Designing a minibinder for a Burkholderiaceae anti-sigma factor antagonist

The surface in question was a mostly helical patch on an anti-sigma factor antagonist from Burkholderiaceae. It mixed hydrophobic leucine, isoleucine and methionine side chains with small serines and positively charged arginines and lysines.

The target sequence, possibly one domain of the protein: MQLTAIRETSGVLLIRLDEAHLDASNVKAFKEAINPLLEDYQRVVFDMSALSFVDSSGLGALIACLRRTHKSQGDFKLCGMLRPVQALFELMRMHRVFSIHATAEDAVRAFA

The starting binder, 76 residues long: MKKKKVTLDEFADAQYEAFKMYVHEEIDYKELYKKLKEILDEYENSTSDDSEELKEEIEILRELVRQMLKELKKNQ

Modelled complex:
């Protein structure tokens, strides 16, 4: 599971998933990798620019991340969605659930 | 036509409210499953005309609910 985590100068944690898909085949590994980071960071930007596919398991995992950061009075902002993933999120009305941004810079700025 | 647009908005609003409750810890994972299952059952049994967009949204929710049940059974 390839996660890159960078602390921005603002204190926001930028996480990029360097996998092409988030689905039932890897969602357990994803949860195991990201959960320790969410214990320590409440203001998180999740960069989805490498993801070309997310299924219902992947969607559920992202909602759980949002719950976890919200529990700590933070947020789990999304950015960089490619068209196939964006279409799924729009169909499911996930723009009402998540704070979604075109770029990582926009998402980091939205925490300010 | 009106039922199609209102039905889709009602379906989307119901899902949003359930997810919002889960995110704010007002309900747990099992309760979220139950709420989404009830939403799915209600709209699958509707007599209103379904748009292709609504049909796609229902199928995605069905798969999500199926995966949630599978996870709940693993934790028994």
């Amino acid at each position: 599971m390839q996660l890159t985590a960078i602390r921005e100068t603002s204190g926001v944690l930028l996480i990029r998933l360097d996998e092409a898909h988030l689905d039932a085949s890897n969602v357990k590994a994803f949860k195991e990798a990201i959960n320790p980071l969410l214990e320590d960071y409440q203001r998180v930007v999740f960069d989805m620019s490498a993801l070309s596919f997310v299924d219902s398991s992947g969607l559920g995992a992202l909602i759980a991340c949002l719950r976890r950061t919200h529990k700590s009075q933070g947020d789990f902002k999304l950015c960089g969605m490619l068209r196939p993933v964006q279409a799924l999120f729009e169909l499911m009305r996930m723009h009402r659930v998540f704070s979604i941004h075109a770029t990582a810079e926009d998402a980091v700025r939205a925490f300010a | 036509m009106k039922k199609k647009k209102v039905t889709l908005d009602e379906f989307a609003d119901a899902q949003y409210e359930a997810f919002k409750m889960y995110v704010h810890e007002e309900i747990d994972y099992k309760e979220l499953y139950k709420k989404l299952k009830e939403i799915l059952d209600e709209y699958e049994n509707s007599t209103s005309d379904d748009s292709e967009e609504l049909k796609e949204e229902i199928e995605i929710l069905r798969e999500l609910v199926r995966q949630m049940l599978k996870e709940l059974k693993k934790n028994q």

All structures and outcomes here were computed rather than measured, so every effect on binding is a prediction. Each candidate was built on the best design so far, called the reference, and compared with it. The first reference was the starting binder, which could not be placed on the target with confidence.

1. When Asn75→Asp was introduced, predicted binding held steady. This put a negative charge on the binder's third helix, but neither version had a reliable pose in which to judge it. The reference stayed as it was.

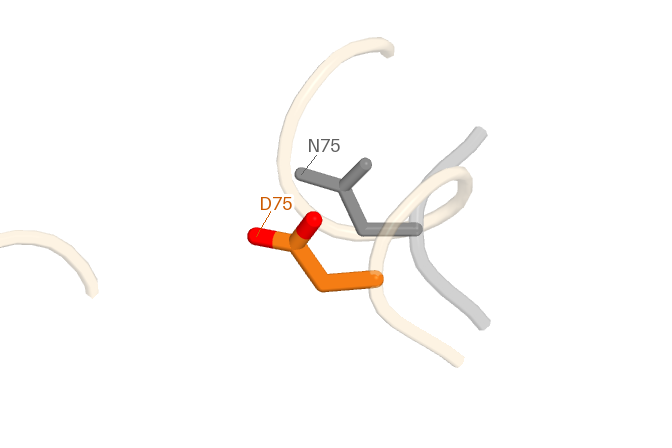
Asn75→Asp, with the old side chain in gray and the new in orange; target residues, blue in the close-ups, are too distant to appear here. Only one of the repeated predictions is pictured each time, with dashes for its possible hydrogen bonds; the discussion ignores those that don't recur across predictions.

2. The change was Phe19→Leu, and the binder's modelled hold on the target loosened. An aromatic ring on the first helix gave way to a smaller hydrophobic group. With no trustworthy pose, the loss could not be traced to a contact. Phe19 stayed.

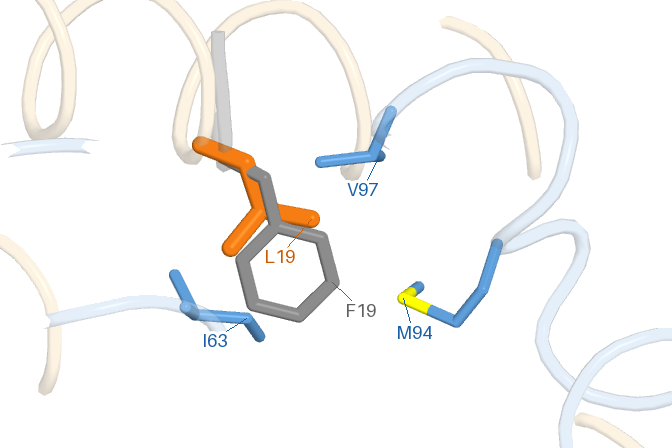
Phe19→Leu, with the target's Ile63, Met94 and Val97.

3. Introducing Leu8→Trp, Val23→Trp and Leu61→Tyr decreased the binder's predicted affinity. All three put bulky rings on helices, two on the first and one on the third. The placement remained uncertain, no single change could be blamed, and none was kept.

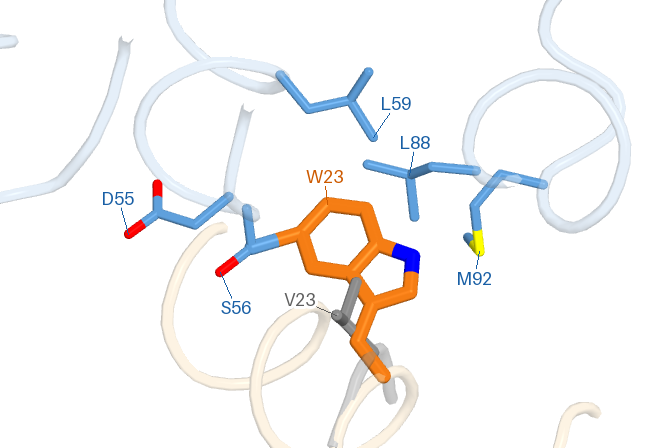
Val23→Trp, with the old binder laid onto the new pose, near the target's Asp55, Ser56, Leu59, Leu88 and Met92.

4. For the candidate carrying Tyr22→Ile and Leu61→Val, computed affinity fell below the reference. Both new side chains were smaller and branched close to the backbone, which helices tend to disfavor, but there were no dependable contacts to explain the result. The pair was dropped.

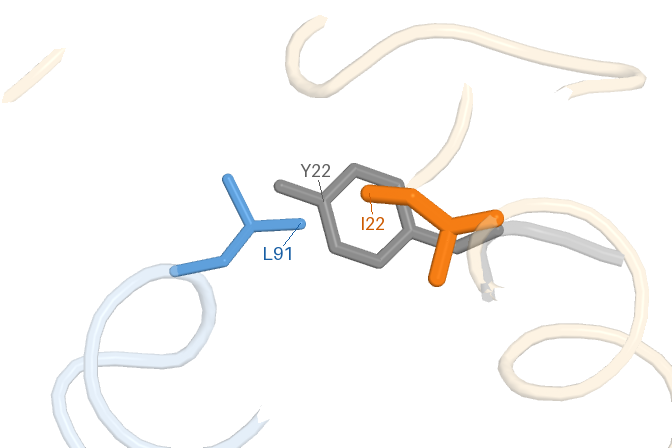
Tyr22→Ile, with the old binder laid onto the new pose, near the target's Leu91.

5. With Glu25→Tyr, the prediction was looser binding. A binder loop traded an acid for an aromatic ring, and the complex still had no clear arrangement to interpret. Glu25 remained.

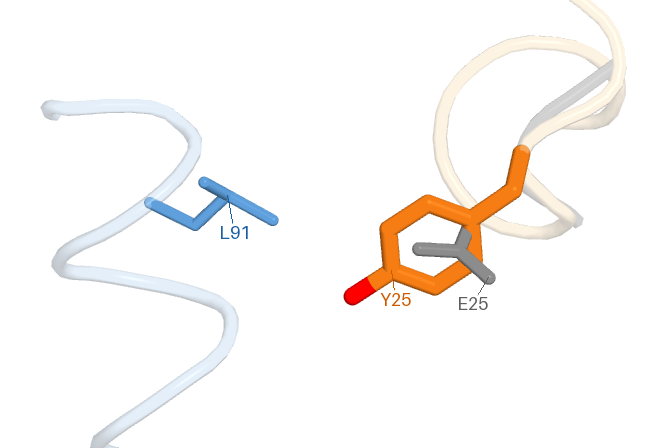
Glu25→Tyr, with the old binder laid onto the new pose, near the target's Leu91.

6. The changes were Leu8→Ile and Glu25→Gly, and the modelled hold was neither tighter nor looser. This candidate did settle into a pose, but Ile8 only grazed the target's Arg93, and Gly25 only brushed its Arg67. Neither change was carried forward.

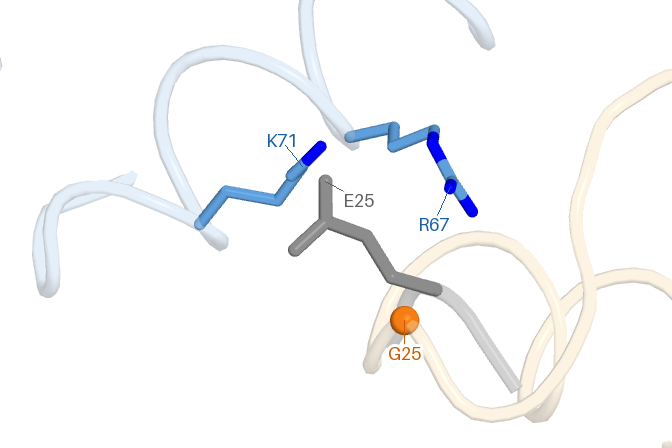
Glu25→Gly, with the target's Arg67 and Lys71.

7. Introducing Phe19→Trp lowered the expected affinity. Again no convincing pose emerged. Since a smaller and a larger side chain had both fared worse, phenylalanine may have been a good size for this position, and it stayed.

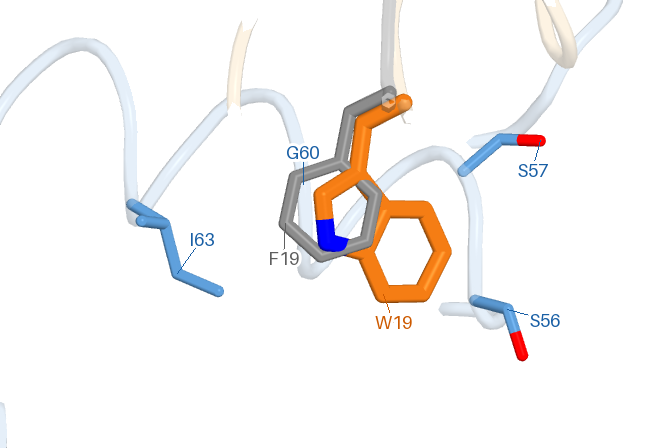
Phe19→Trp, with the old binder laid onto the new pose, near the target's Ser56, Ser57, Gly60 and Ile63.

8. For the candidate with Ile27→Tyr, Leu64→Ser and Glu71→Asp, predicted affinity decreased. These added a ring to a binder loop and shortened two side chains on the third helix. Their effects could not be separated or tied to a reliable pose, and all were discarded.

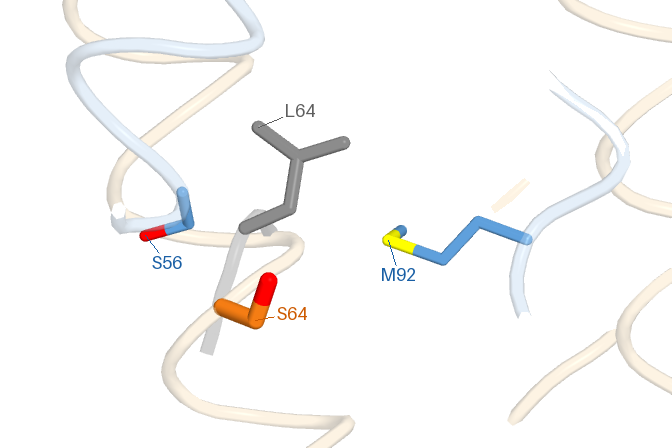
Leu64→Ser, with the target's Ser56 and Met92.

9. When Ile60→Val went in, computed binding weakened. The change trimmed one carbon from a hydrophobic side chain on the third helix. The binder's placement was too uncertain to show why that mattered, and Ile60 was retained.

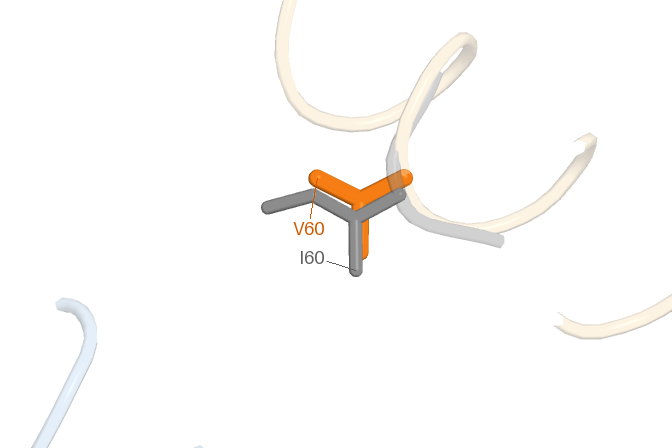
Ile60→Val, with the old binder laid onto the new pose and no target residue close enough to draw.

10. The change was Leu64→Tyr, and the modelled hold tightened. The binder now had a credible pose, with Tyr64 resting against the target's Ser56 and Gly60 and its backbone hydrogen-bonded to Ser56. Such small residues leave a helix surface open, which may have given the flat ring somewhere to lie. This became the reference.

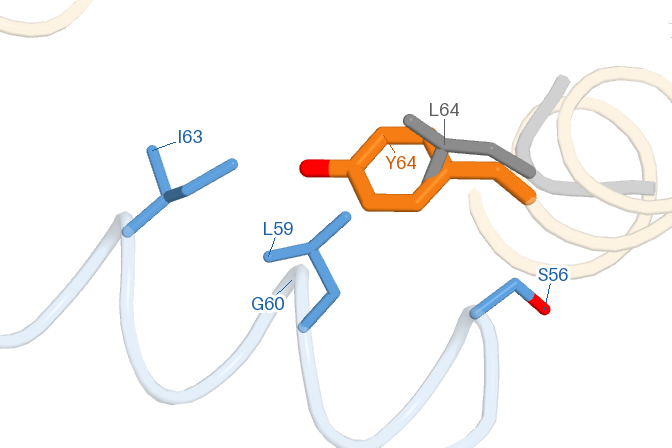
Leu64→Tyr, with the target's Ser56, Leu59, Gly60 and Ile63.

11. Introducing Ile60→Leu left predicted affinity essentially unchanged. Ile60 had sat against the target's Leu88 and Met92. Leucine kept both and reached Leu91, while the binder's Tyr64 picked up Leu59. This hydrophobic patch seemed to accept either isomer, though the shorter valine had fared worse earlier. The reference kept Ile60.

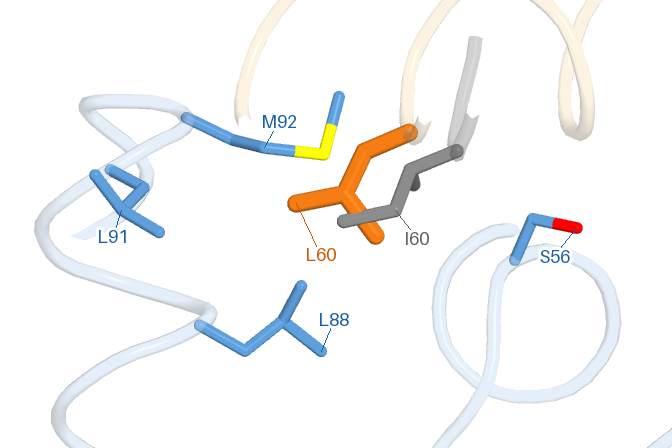
Ile60→Leu, with the target's Ser56, Leu88, Leu91 and Met92.

12. For the candidate with Asp9→Tyr, Tyr22→Asp and His24→Ile, computed affinity dropped sharply. In the reference, these first-helix residues had all met the target: Asp9 formed a salt bridge with Arg93, Tyr22 lay against Ile63 and Arg67 with a backbone hydrogen bond to the latter, and His24 skimmed His70. Afterward, no reliable pose remained. Losing a charge pair and an aromatic contact together was a plausible cause, though neither was tested alone. The changes were rejected.

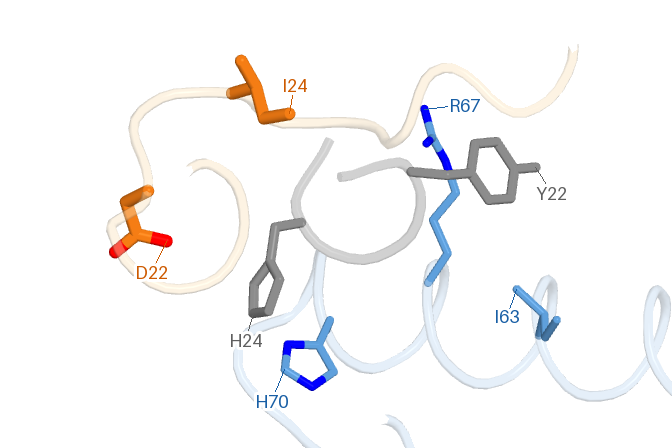
Tyr22→Asp and His24→Ile, with the candidate laid onto the earlier design's pose, near the target's Ile63, Arg67 and His70.

13. With Glu57→Lys, predicted binding became much tighter. Glu57, on the third helix, had leaned on the target's Leu91. Lysine kept that contact and added a hydrogen bond to the Leu91 backbone, as its amine can do with a carbonyl that a charged glutamate cannot serve. Elsewhere, the binder's Gln15 bonded to the backbone of Met92, its Leu61 met Met92, and its Glu25 met Arg67. The new bond may have helped seat the whole interface. This became the reference.

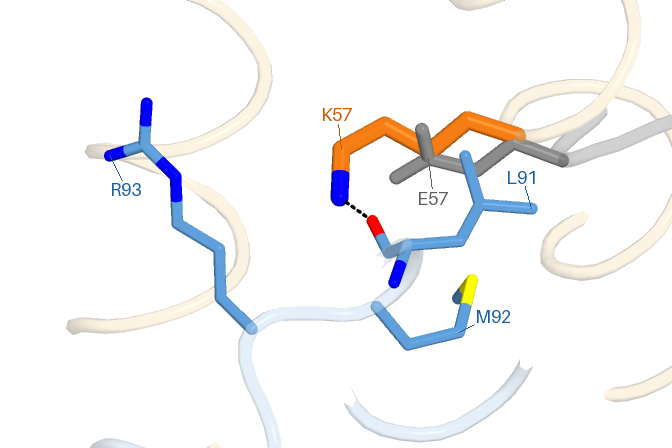
Glu57→Lys, with the target's Leu91, Met92 and Arg93.

14. The changes were Tyr16→Ala, Leu61→Ile and Tyr64→Ile, and the modelled hold grew tighter. Yet each position touched less of the target. Residue 16 kept Arg96 but lost Val97, residue 61 now only grazed Met92, and residue 64 went from covering Ser56, Leu59, Gly60 and Ile63 to brushing Ser56. The binder's Glu25 and Ile60 also lost Arg67 and Leu88, respectively. In exchange, its Phe19 reached Val97, and its Gln67 hydrogen-bonded to the target's Ser56 and Ser57. Removing two large rings may have let the helices settle differently, but no one change could be credited. All three entered the reference.

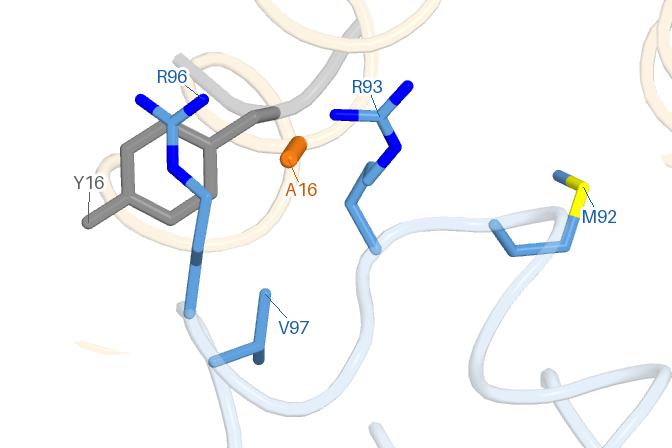
Tyr16→Ala, with the target's Met92, Arg93, Arg96 and Val97.

15. Introducing Gln15→Glu, Ala16→Leu and Phe19→Tyr greatly decreased predicted affinity. Gln15 had packed against the target's Met92 and bonded to its backbone, whereas glutamate, lacking the amide donor, made only a glancing contact. Leu16 met Arg96 as alanine had. Tyr19 kept Ile63 and Met94 but lost Val97, perhaps because a hydroxyl suited those oily surroundings poorly. The binder's Asp13 also lost its salt bridge to Arg96, and its Gln67 lost both serine bonds. The blame could not be divided, and nothing was kept.

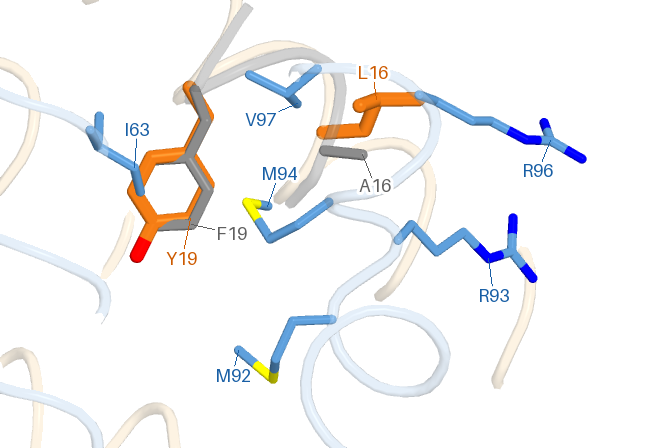
Phe19→Tyr and Ala16→Leu, with the target's Ile63, Met92, Arg93, Met94, Arg96 and Val97.

16. For the candidate with Asn75→Asp, now on the current reference, computed affinity was about level. Neither side chain made lasting contact with the target, which probably explained the indifference. Asn75 stayed.

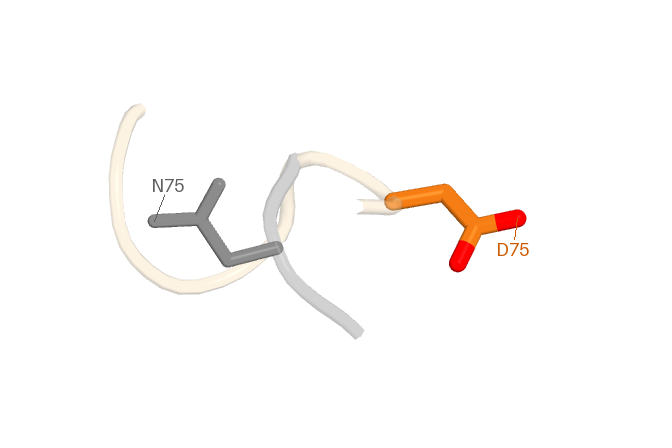
Asn75→Asp, with the old binder laid onto the new pose and no target residue within drawing distance.

17. When Val6→Lys, Glu17→Asp and Asn75→Asp were introduced, predicted binding stayed steady. Positions 6 and 75 had no persistent target contact before or after. Asp17 gained a salt bridge to the target's Arg96, which Glu17 had lacked, but the binder's Gln67 lost its bond to Ser56 and its packing against Ser57. Gain and loss may have cancelled, and the reference stood.

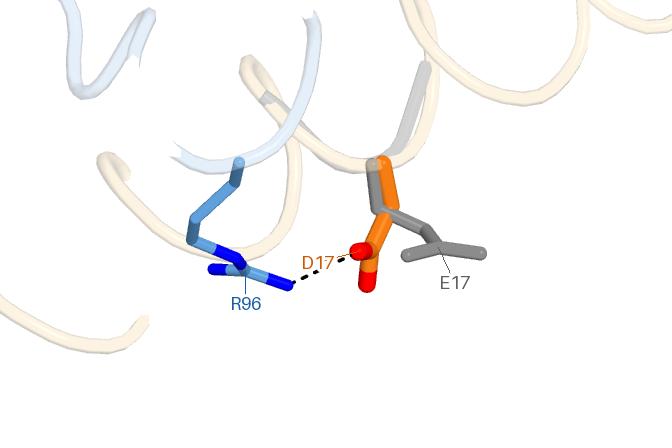
Glu17→Asp, with the target's Arg96.

18. The changes were Glu25→Gln and Ile64→Ser, and the modelled hold tightened. Glu25 had rested on the target's Lys71. Gln25 kept that contact, lay against Arg67, and hydrogen-bonded to both its side chain and backbone, plausibly because an amide can donate as well as accept. Residue 64 went from brushing Ser56 to sitting against Met92. The binder's Asp13 gained a salt bridge to Arg93, its Ala16 met Arg93, and its Val23 met Ile63. Meanwhile, its Gln15 stopped packing against Met92, and its Phe19 left Met94 and Val97. Ser64 had also appeared in candidate 8, in different company, so its own contribution remained unclear. Both changes were kept.

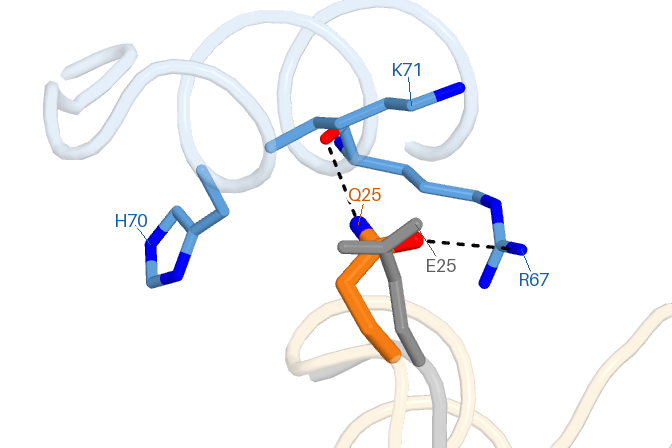
Glu25→Gln, with the target's Arg67, His70 and Lys71.

Candidate 18 was the best design overall, with a confidently modelled interface and far better predicted binding than the start. It differed from the start by Tyr16→Ala, Glu25→Gln, Glu57→Lys, Leu61→Ile and Leu64→Ser.

Its sequence: MKKKKVTLDEFADAQAEAFKMYVHQEIDYKELYKKLKEILDEYENSTSDDSEELKEKIEIIRESVRQMLKELKKNQ

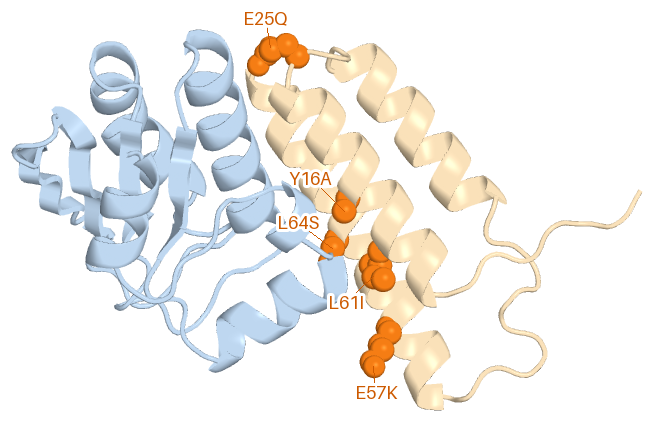
The final complex, with the target in pale blue, the binder in pale orange and the side chains that differ from the start as orange spheres.

So what did this target want? The predictions favored hydrophobic cover for two patches. The binder's Phe19, Tyr22, Val23, Met68 and Leu72 gathered around the target's Ile63, while its Ile60 and Ile61 met Leu91 and Met92 between them. Lysine at binder position 57, beside Leu91, gave the largest predicted gain from a lone change.

Around those patches, the models favored acids facing positive charges: the binder's Asp9 and Asp13 at the target's Arg93, and its Glu71 at Lys31, which Asn75 also reached in the final pose. Neutral amides suited the target's backbone, with the binder's Gln15 bonding to Met92 and its Gln25 to Arg67. Small residues served at binder positions 16 and 64, although they arrived alongside other changes and tyrosine at 64 had helped earlier.

The predictions argued against replacing Phe19, shortening Ile60 or putting tyrosine at 25. Less certainly, because they came from combined changes, they also warned against disturbing Asp9, Gln15 or Tyr22. An extra contact alone did not guarantee better predicted binding, and what shifted elsewhere in the interface always deserved a look.